Q: The target is the bacterial ribonuclease VapC, with this sequence: MVWPDAREPCLLERFRAHSPLELALCSIVRAELLWGARNSRRVAENVERVRLFAEPLSSLPFDDDCAEHYSVIRADLAARGTPIGPNDTLIAAIALATNAVLVTRNQREFQRVENLQIEHW

The starting binder is a nanobody: QVQLQESGGGLVQPGGSLRLSCAASGFTIEYALMSWVRQAPGEGREWVSSIIVGINLIYYADSVKGRFTIARDNVKNTLYLLMDSLKSDDTAVYYCARPSNSRGGSDSWGQGTQVTVSS

Predicted complex (target, then binder):
């Protein structure tokens, strides 16, 4: 699947002791994919592709618990002088708030976030 | 009308190989999360493998890793499970599934295909 103007999606996975692996798409990544689709030559087709891709995945929003994690991440990165992109900070906050492993092909910036579990695919 | 139809099961000796097929209709697997799940007699369902087809992200249960391969053919709208080095522990009914995107939601399942590994 080719993503117009958007980076490869990252996913959140949560392990359950007696259940199949749960895979989720956070709302920040959903927004990035939809932006790429709307900025493409074939808007309707590409918006539908994003919707079909997202349909089988759980959705994880940025809520107030995520905001608490965001504040810690941002303060820590600022103290170390190693900021990451603002959307990546929001994504990392969701992953930490939900105890998820971040599954990404673009792990470089995310590696700067303490306690974030990252899986490359 | 989502339908999943498994085939390819059978009787095989330990160390043997089988290829299971799951023909899908009513949706395209190209954009789906698809799974293989098995159930041995008297036991609960055991997850085997999953694929997010659109990005080729693949997972295996530890018990089958290195021996089983999940694959697909988007043109035929068919999911496969290639099973090598079969053991008696692999004896089960194998189901193809399209899991729901919510916990406790209504998953789509096939009728299953029996795999028997006799010693």
């Amino acid at each position: 699947m080719v993503w117009p103007d958007a980076r490869e999606p990252c996913l959140l996975e949560r392990f359950r002791a007696h259940s199949p692996l749960e895979l989720a798409l956070c709302s920040i990544v959903r927004a990035e994919l939809l932006w790429g689709a709307r900025n493409s030559r074939r808007v309707a087709e590409n918006v539908e592709r994003v919707r079909l891709f997202a349909e089988p995945l759980s959705s994880l929003p940025f809520d107030d618990d995520c905001a608490e994690h965001y504040s810690v991440i941002r303060a820590d990165l600022a103290a170390r002088g190693t900021p990451i992109g603002p959307n990546d900070t929001l994504i990392a906050a969701i992953a930490l708030a939900t105890n998820a492993v971040l599954v990404t092909r673009n792990q470089r910036e995310f590696q700067r976030v303490e306690n974030l579990q990252i899986e490359h695919w | 009308q989502v339908q999943l139809q498994e085939s390819g099961g059978g009787l095989v000796q330990p160390g043997g190989s089988l290829r299971l097929s799951c023909a899908a209709s009513g949706f395209t697997i190209e954009y789906a999360l698809m799974s293989w799940v098995r159930q041995a007699p008297g036991e609960g369902r055991e997850w085997v493998s999953s694929i997010i087809v659109g990005i080729n992200l693949i997972y295996y249960a530890d018990s089958v890793k290195g021996r089983f391969t999940i694959a697909r053919d988007n043109v035929k709208n068919t999911l496969y499970l290639l099973m090598d080095s079969l053991k008696s522990d692999d004896t089960a009914v194998y189901y193809c599934a399209r899991p729901s995107n919510s916990r406790g939601g209504s998953d789509s399942w096939g009728q299953g295909t029996q795999v028997t590994v006799s010693s």

Where do they meet?

A: The nanobody covers a largely hydrophobic surface edged with charged residues. Numbering runs sequentially along each chain, with no antibody scheme. In CDR2, Ile52, Ile55 and Leu57 lie against a patch formed by target Leu23, Phe53, Val103 and Trp121, while binder Tyr59 reaches target Glu13. Tyr31 in CDR1 rests on a target helix, and Asn101 in CDR3 meets the loop that follows it. The structures are modeled, so every effect on binding described here is a prediction rather than a measurement.

Q: Each trial is compared with the parent, the best design so far. What does Y59H do in CDR2?

A: Predicted affinity falls sharply. Binder Tyr59 hydrogen-bonds to target Glu13 and lies against target Leu21 and Leu23. Histidine is shorter and more polar, so it may cover those leucines poorly, but the variant has no reliable modeled position from which to judge.

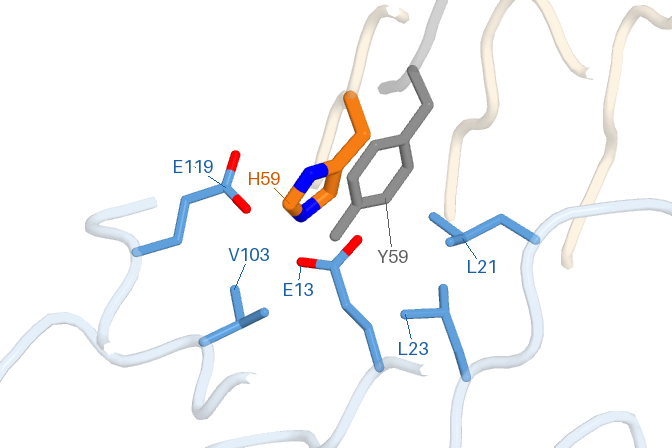
Y59H is shown near target Glu13, Leu21 and Leu23, with the old side chain in gray, the new one in orange and target residues in blue. These views use one predicted model apiece and draw its polar contacts as dashes; a bond that most other predictions lack is treated as absent in the text.

Q: What about L33V/N56V, in CDR1 and CDR2?

A: Computed binding goes down. In the parent, Leu33 touches target Pro56, while Asn56 only grazes target Trp121. A shorter valine might not reach the proline, but the variant's placement is uncertain, and the two mutations cannot be separated.

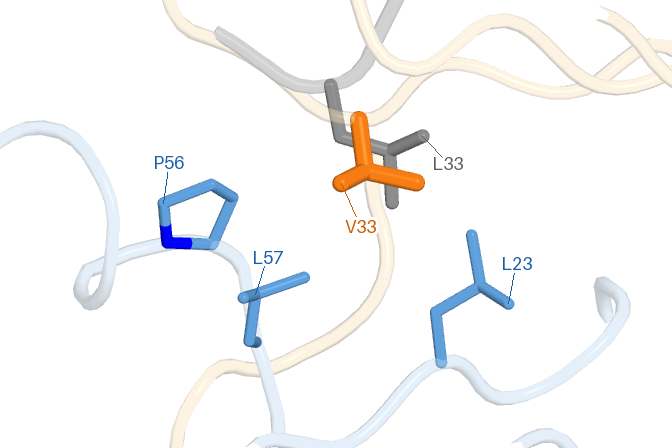
L33V is shown with target Leu23, Pro56 and Leu57.

Q: And G54L, which adds a side chain in CDR2?

A: Predicted affinity rises, and this becomes the parent. Binder Gly54 offers a backbone hydrogen bond to target Met1, whereas leucine nestles against target Val2, Trp3 and Phe53. Binder Ile55 also gains contact with target Trp3, although binder Tyr31 loses target Met1. Burying this nonpolar patch probably outweighs what is given up.

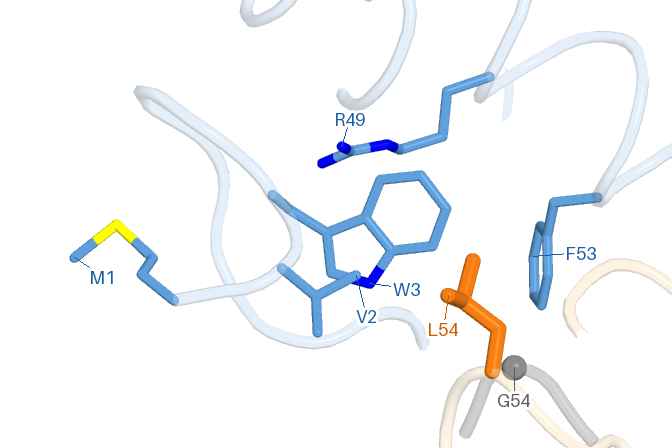
G54L is shown among target Met1, Val2, Trp3 and Phe53.

Q: How does I52P fare on that parent?

A: It is predicted to destabilize the complex severely. Binder Ile52 sits against target Leu23 and Phe53. Proline has less reach, lacks a backbone NH and could distort the start of CDR2, though no dependable model of the complex confirms this.

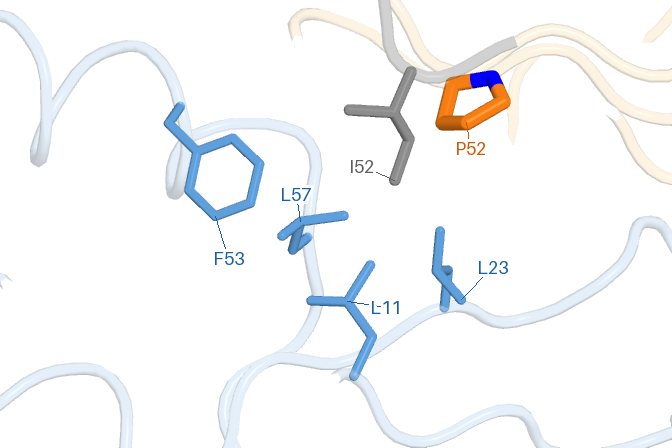
I52P is shown with target Leu11, Leu23, Phe53 and Leu57.

Q: Y31W/L57Y enlarges a side chain in both CDR1 and CDR2. What follows?

A: Computed binding goes down. Binder Trp31 keeps the tyrosine's contacts with target Arg49 and Leu52 and adds target Met1 and Trp3. Binder Tyr57 stays on target Val103 and Trp121, trades target Leu11 for Leu23, and hydrogen-bonds to target Glu13. However, binder Tyr59 loses its hold on that glutamate, and binder Ile55 loses target Trp3. The larger rings seem to take partners away from their neighbors.

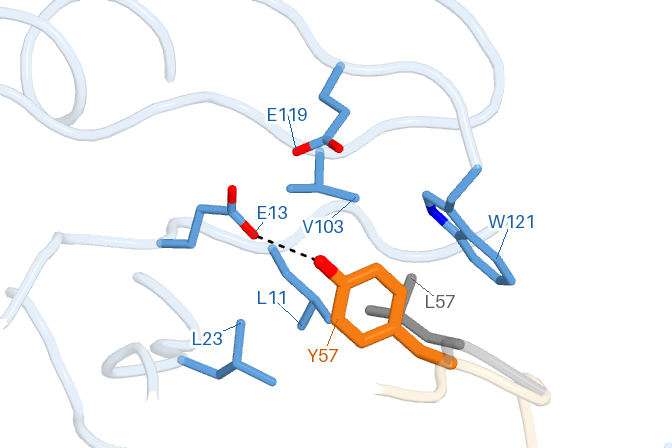
L57Y is shown with target Leu11, Glu13, Leu23, Val103 and Trp121.

Q: What happens with N56M/R103N?

A: Predicted affinity is essentially unchanged, so the parent stays. Methionine at binder position 56 skims target Trp121 just as asparagine does, and position 103 in CDR3 has no lasting target contact with either side chain. Both appear peripheral here.

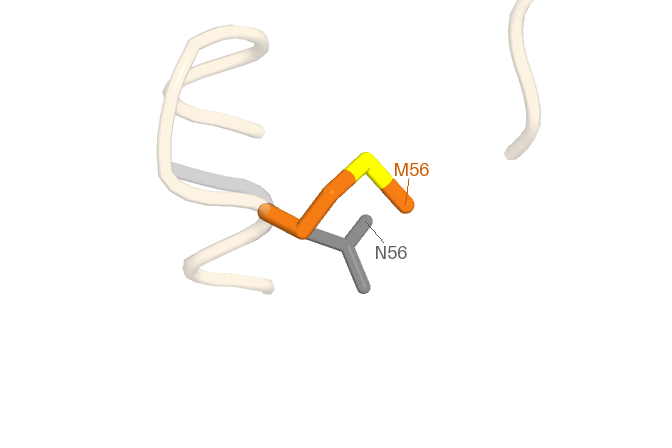
N56M is shown with no target residue close enough to draw.

Q: And N101I, in CDR3?

A: Predicted affinity falls. In this parent, Asn101 hydrogen-bonds to the backbone of target Glu55 and touches target Pro56 and Leu57. Isoleucine rests against target Glu55 and Pro56, but its side chain cannot form a hydrogen bond. Exposed target backbone probably suits an amide better than a hydrocarbon.

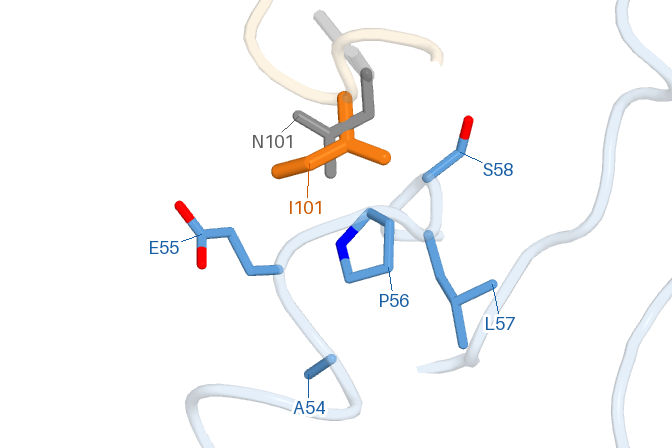
N101I is shown beside target Glu55, Pro56 and Leu57.

Q: What does I55P do in CDR2?

A: Computed binding goes down steeply. Binder Ile55 fits among target Trp3, Phe53 and Trp121, and its backbone hydrogen-bonds to that last residue. Proline could upset both the packing and the backbone geometry, although the variant cannot be placed with confidence.

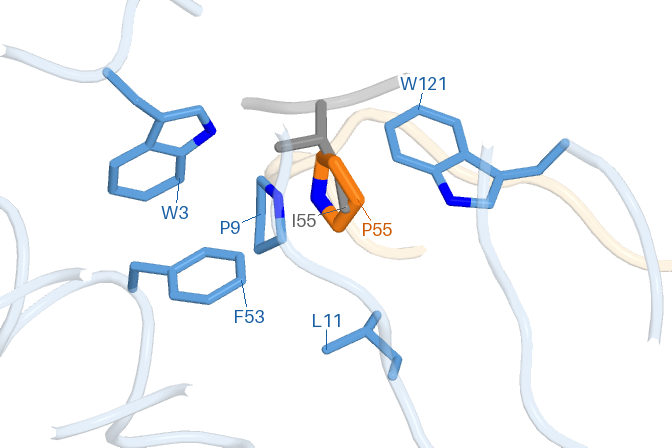
I55P is shown with target Trp3, Phe53 and Trp121.

Q: What about N56V/Y59R?

A: The pair is predicted to destabilize the complex greatly, and no trustworthy bound arrangement emerges. Binder Asn56 has only a glancing contact with target Trp121, but replacing binder Tyr59 removes the ring that meets target Glu13, Leu21 and Leu23. Arginine might look like a natural partner for the glutamate, yet opposite charges do not guarantee a fit. The valine may share the blame.

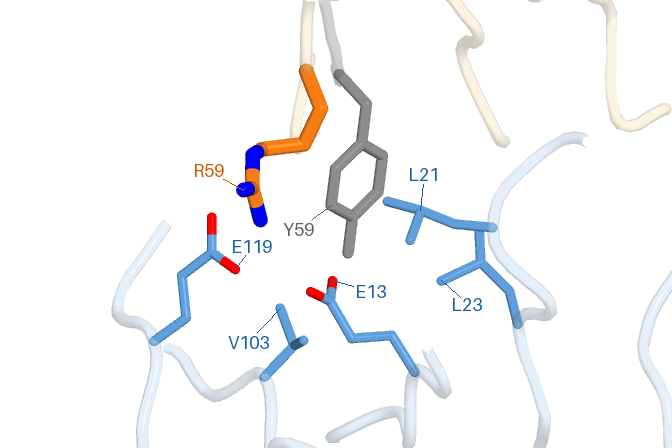
Y59R is shown near target Glu13, Leu21 and Glu119, with the variant laid onto the parent's pose.

Q: How does N56D/P99I, in CDR2 and CDR3, turn out?

A: Predicted affinity rises substantially, and both mutations are carried forward. Neither makes much direct contact: binder Asp56 brushes target Arg105 as well as Trp121, and Ile99, like the proline, hardly reaches target Pro56. The clearer changes are elsewhere. Binder Leu33 gains target Leu23, while binder Asn101 gives up packing against target Pro56, meets target Glu22 and hydrogen-bonds to the backbone of target Leu23. Removing proline may let CDR3 settle differently, and aspartate may suit the nearby arginine, but neither can be credited alone.

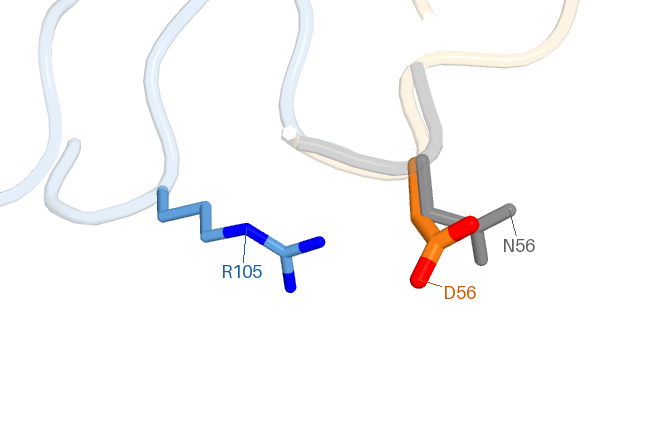
N56D is shown with target Arg105.

Q: What comes of N101W/S102K in CDR3?

A: Computed binding goes down markedly. Binder Trp101 keeps the main-chain hydrogen bonds to target Pro56 and Ser58, but lies against target Pro20 and Leu21 instead of Glu22 and Leu57. The asparagine's bond to the backbone of target Leu23 disappears. Binder Lys102 retains serine's bond to the backbone of target Glu55 and adds contact with target Ser58. Losing the amide is a plausible cause, in line with N101I, though lysine may contribute.

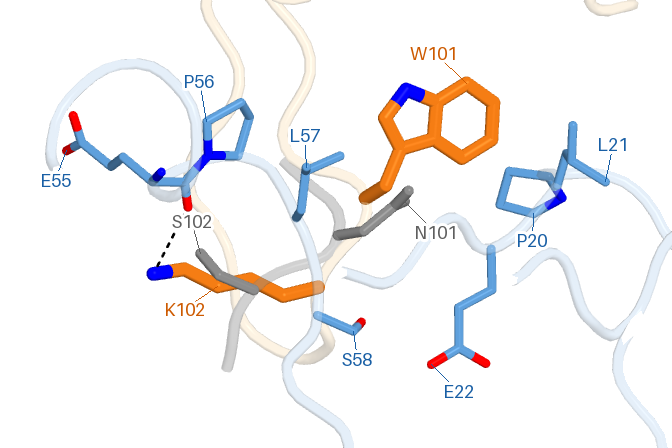
N101W/S102K is shown with target Pro20, Leu21, Glu22, Glu55 and Ser58.

Q: And L54F/D56R, both in CDR2?

A: Predicted affinity falls a long way. Binder Phe54 keeps leucine's contacts with target Trp3 and Phe53 but loses Val2, and Arg56 puts a positive charge where aspartate grazes target Arg105. Binder Trp47 gains target Leu21, yet CDR2 loosens: Ile52 loses target Leu23, Leu57 loses target Val103, and Ile55 loses its backbone bond to target Trp121. Extra bulk, charge repulsion or both could be shifting the loop.

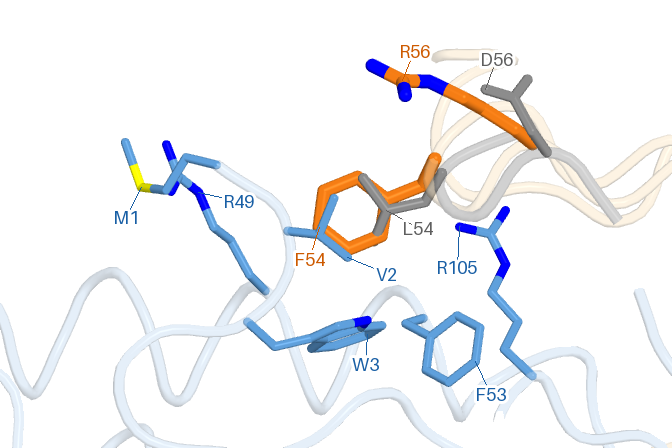
L54F/D56R is shown with target Val2, Trp3, Phe53 and Arg105.

Q: Y31F/I55T removes one hydroxyl and adds another. What is the result?

A: It is predicted to destabilize the complex strongly. Binder Phe31 still lies on target Arg49 and Leu52 but lacks the hydrogen bond that tyrosine makes to the arginine in this parent. Binder Thr55 keeps target Phe53 and Trp121, while losing target Trp3 and the backbone bonds to target Arg105 and Trp121. Binder Leu54 also shifts from target Val2 to Met1. A small polar residue probably suits this aromatic patch poorly, though either mutation could be costly.

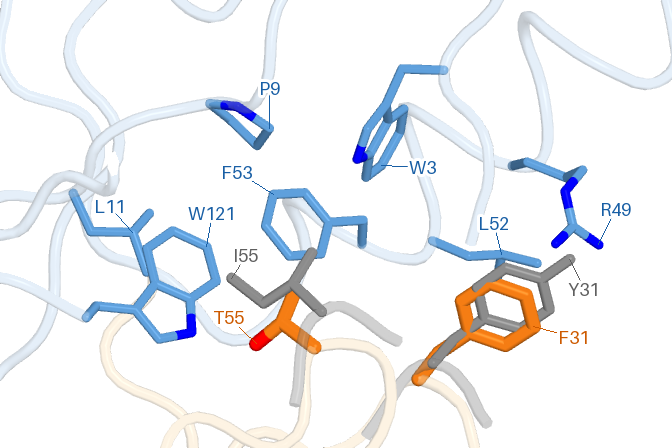
Y31F/I55T is shown with target Trp3, Arg49, Leu52, Phe53 and Trp121.

Q: What does Y31D/L57I do?

A: Computed binding goes down heavily. In the parent, Tyr31 covers target Arg49 and Leu52, and Leu57 meets target Val103 and Trp121. Aspartate could attract the arginine but offers little packing surface, while isoleucine branches closer to the backbone than leucine. These remain possible explanations, since the variant's position on the target is unresolved.

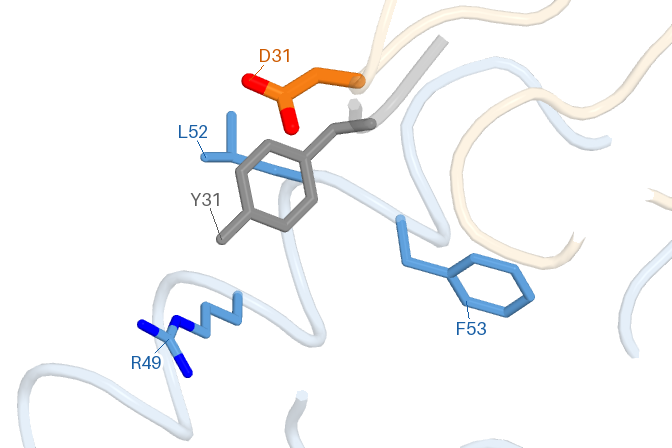
Y31D is shown beside target Arg49, Leu52 and Phe53.

Q: How about S100R, in CDR3?

A: Computed binding holds about level, and the mutation is not kept. Binder Ser100 scarcely contacts target Glu55 and Pro56, whereas arginine forms a salt bridge with the glutamate. Binder Ser102 gains a backbone bond to target Pro56, and binder Leu33 loses contact with that proline. The salt bridge may only repay the cost of desolvating and ordering a long, charged side chain.

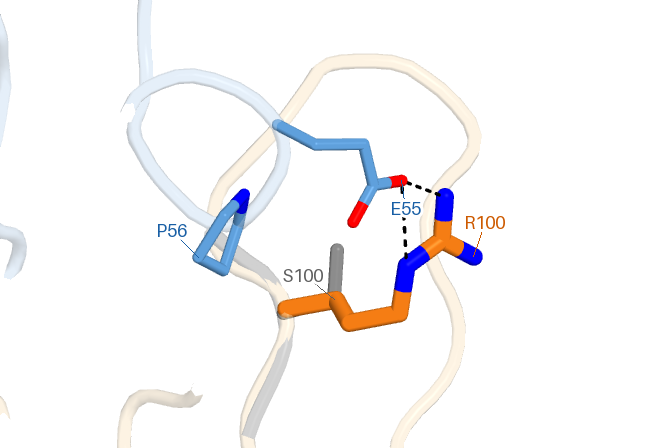
S100R is shown with target Glu55 and Pro56.

Q: What happens with I52L/Y59E, in CDR2?

A: The pair is predicted to stabilize the complex and becomes the parent. Binder Leu52 keeps target Leu23 and Phe53 and exchanges target Leu11 for Leu57. The binder's own Leu57 picks up target Leu11, and its framework Trp47 gains target Phe15 and Leu21. Binder Glu59 still touches target Glu13 and Leu21, but loses tyrosine's hydrogen bond and its contact with target Leu23, and sits near the like charges of target Glu13 and Glu119. Those contacts do not explain a gain. Better hydrophobic packing nearby may compensate, but neither mutation is tested alone.

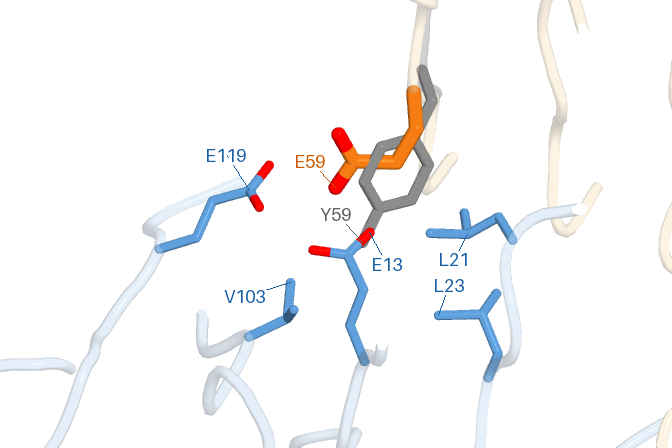
Y59E is shown with target Glu13, Leu21, Leu23 and Glu119.

Q: And I55V/N101A, which shortens two side chains?

A: Predicted affinity falls. Binder Val55 keeps target Phe53 and Trp121 and the backbone bond to target Arg105, but loses target Trp3 and the bond to Trp121. Binder Ala101 stays against target Leu57 and Ser58 and bonded to Pro56, but loses target Glu22 and the hydrogen bonds to target Leu23 and Ser58. Binder Leu57 also moves from target Leu11 to Leu23. Both smaller residues seem to leave useful interactions unmade.

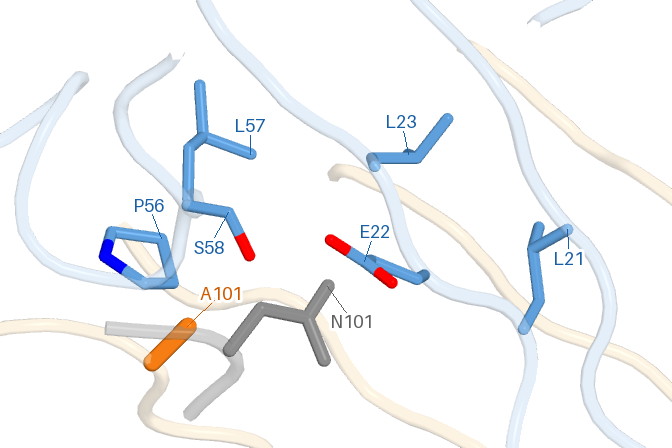
N101A is shown with target Glu22, Leu23, Pro56, Leu57 and Ser58.

Q: Which design is best overall?

A: The one carrying I52L/G54L/N56D/Y59E/P99I. Its predicted affinity is far above that of the start, and its interface is modeled with confidence.

Its sequence is: QVQLQESGGGLVQPGGSLRLSCAASGFTIEYALMSWVRQAPGEGREWVSSILVLIDLIEYADSVKGRFTIARDNVKNTLYLLMDSLKSDDTAVYYCARISNSRGGSDSWGQGTQVTVSS

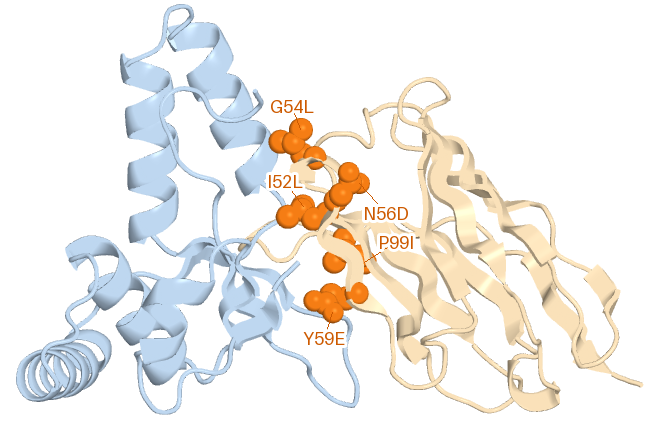
The whole final complex is shown with the target in pale blue, the binder in pale orange and side chains that differ from the start as orange spheres.

Q: What does this target want from a binder?

A: The predictions favor an aliphatic CDR2 core: Leu52 against target Leu23 and Phe53, Leu54 against target Val2 and Trp3, Ile55 among the target's aromatic rings, and Leu57 against target Leu11, Val103 and Trp121. Binder Leu33 and Trp47 extend this nonpolar surface. Around it, the models favor binder Tyr31 over target Arg49 and Leu52, and binder Asn101 for hydrogen bonding to target backbone. In the binder, Asp56 with Ile99, and Glu59 with Leu52, are supported only as pairs.

The predictions argue against proline at binder positions 52 and 55, histidine at 59 and hydrophobic replacements for Asn101. Paired mutations also caution against larger rings at 31, 54 and 57, smaller side chains at 31 and 55, and arginine at 56 or 59. Overall, they favor closely fitted hydrophobic packing and preserved backbone hydrogen bonds over added bulk or an extra salt bridge.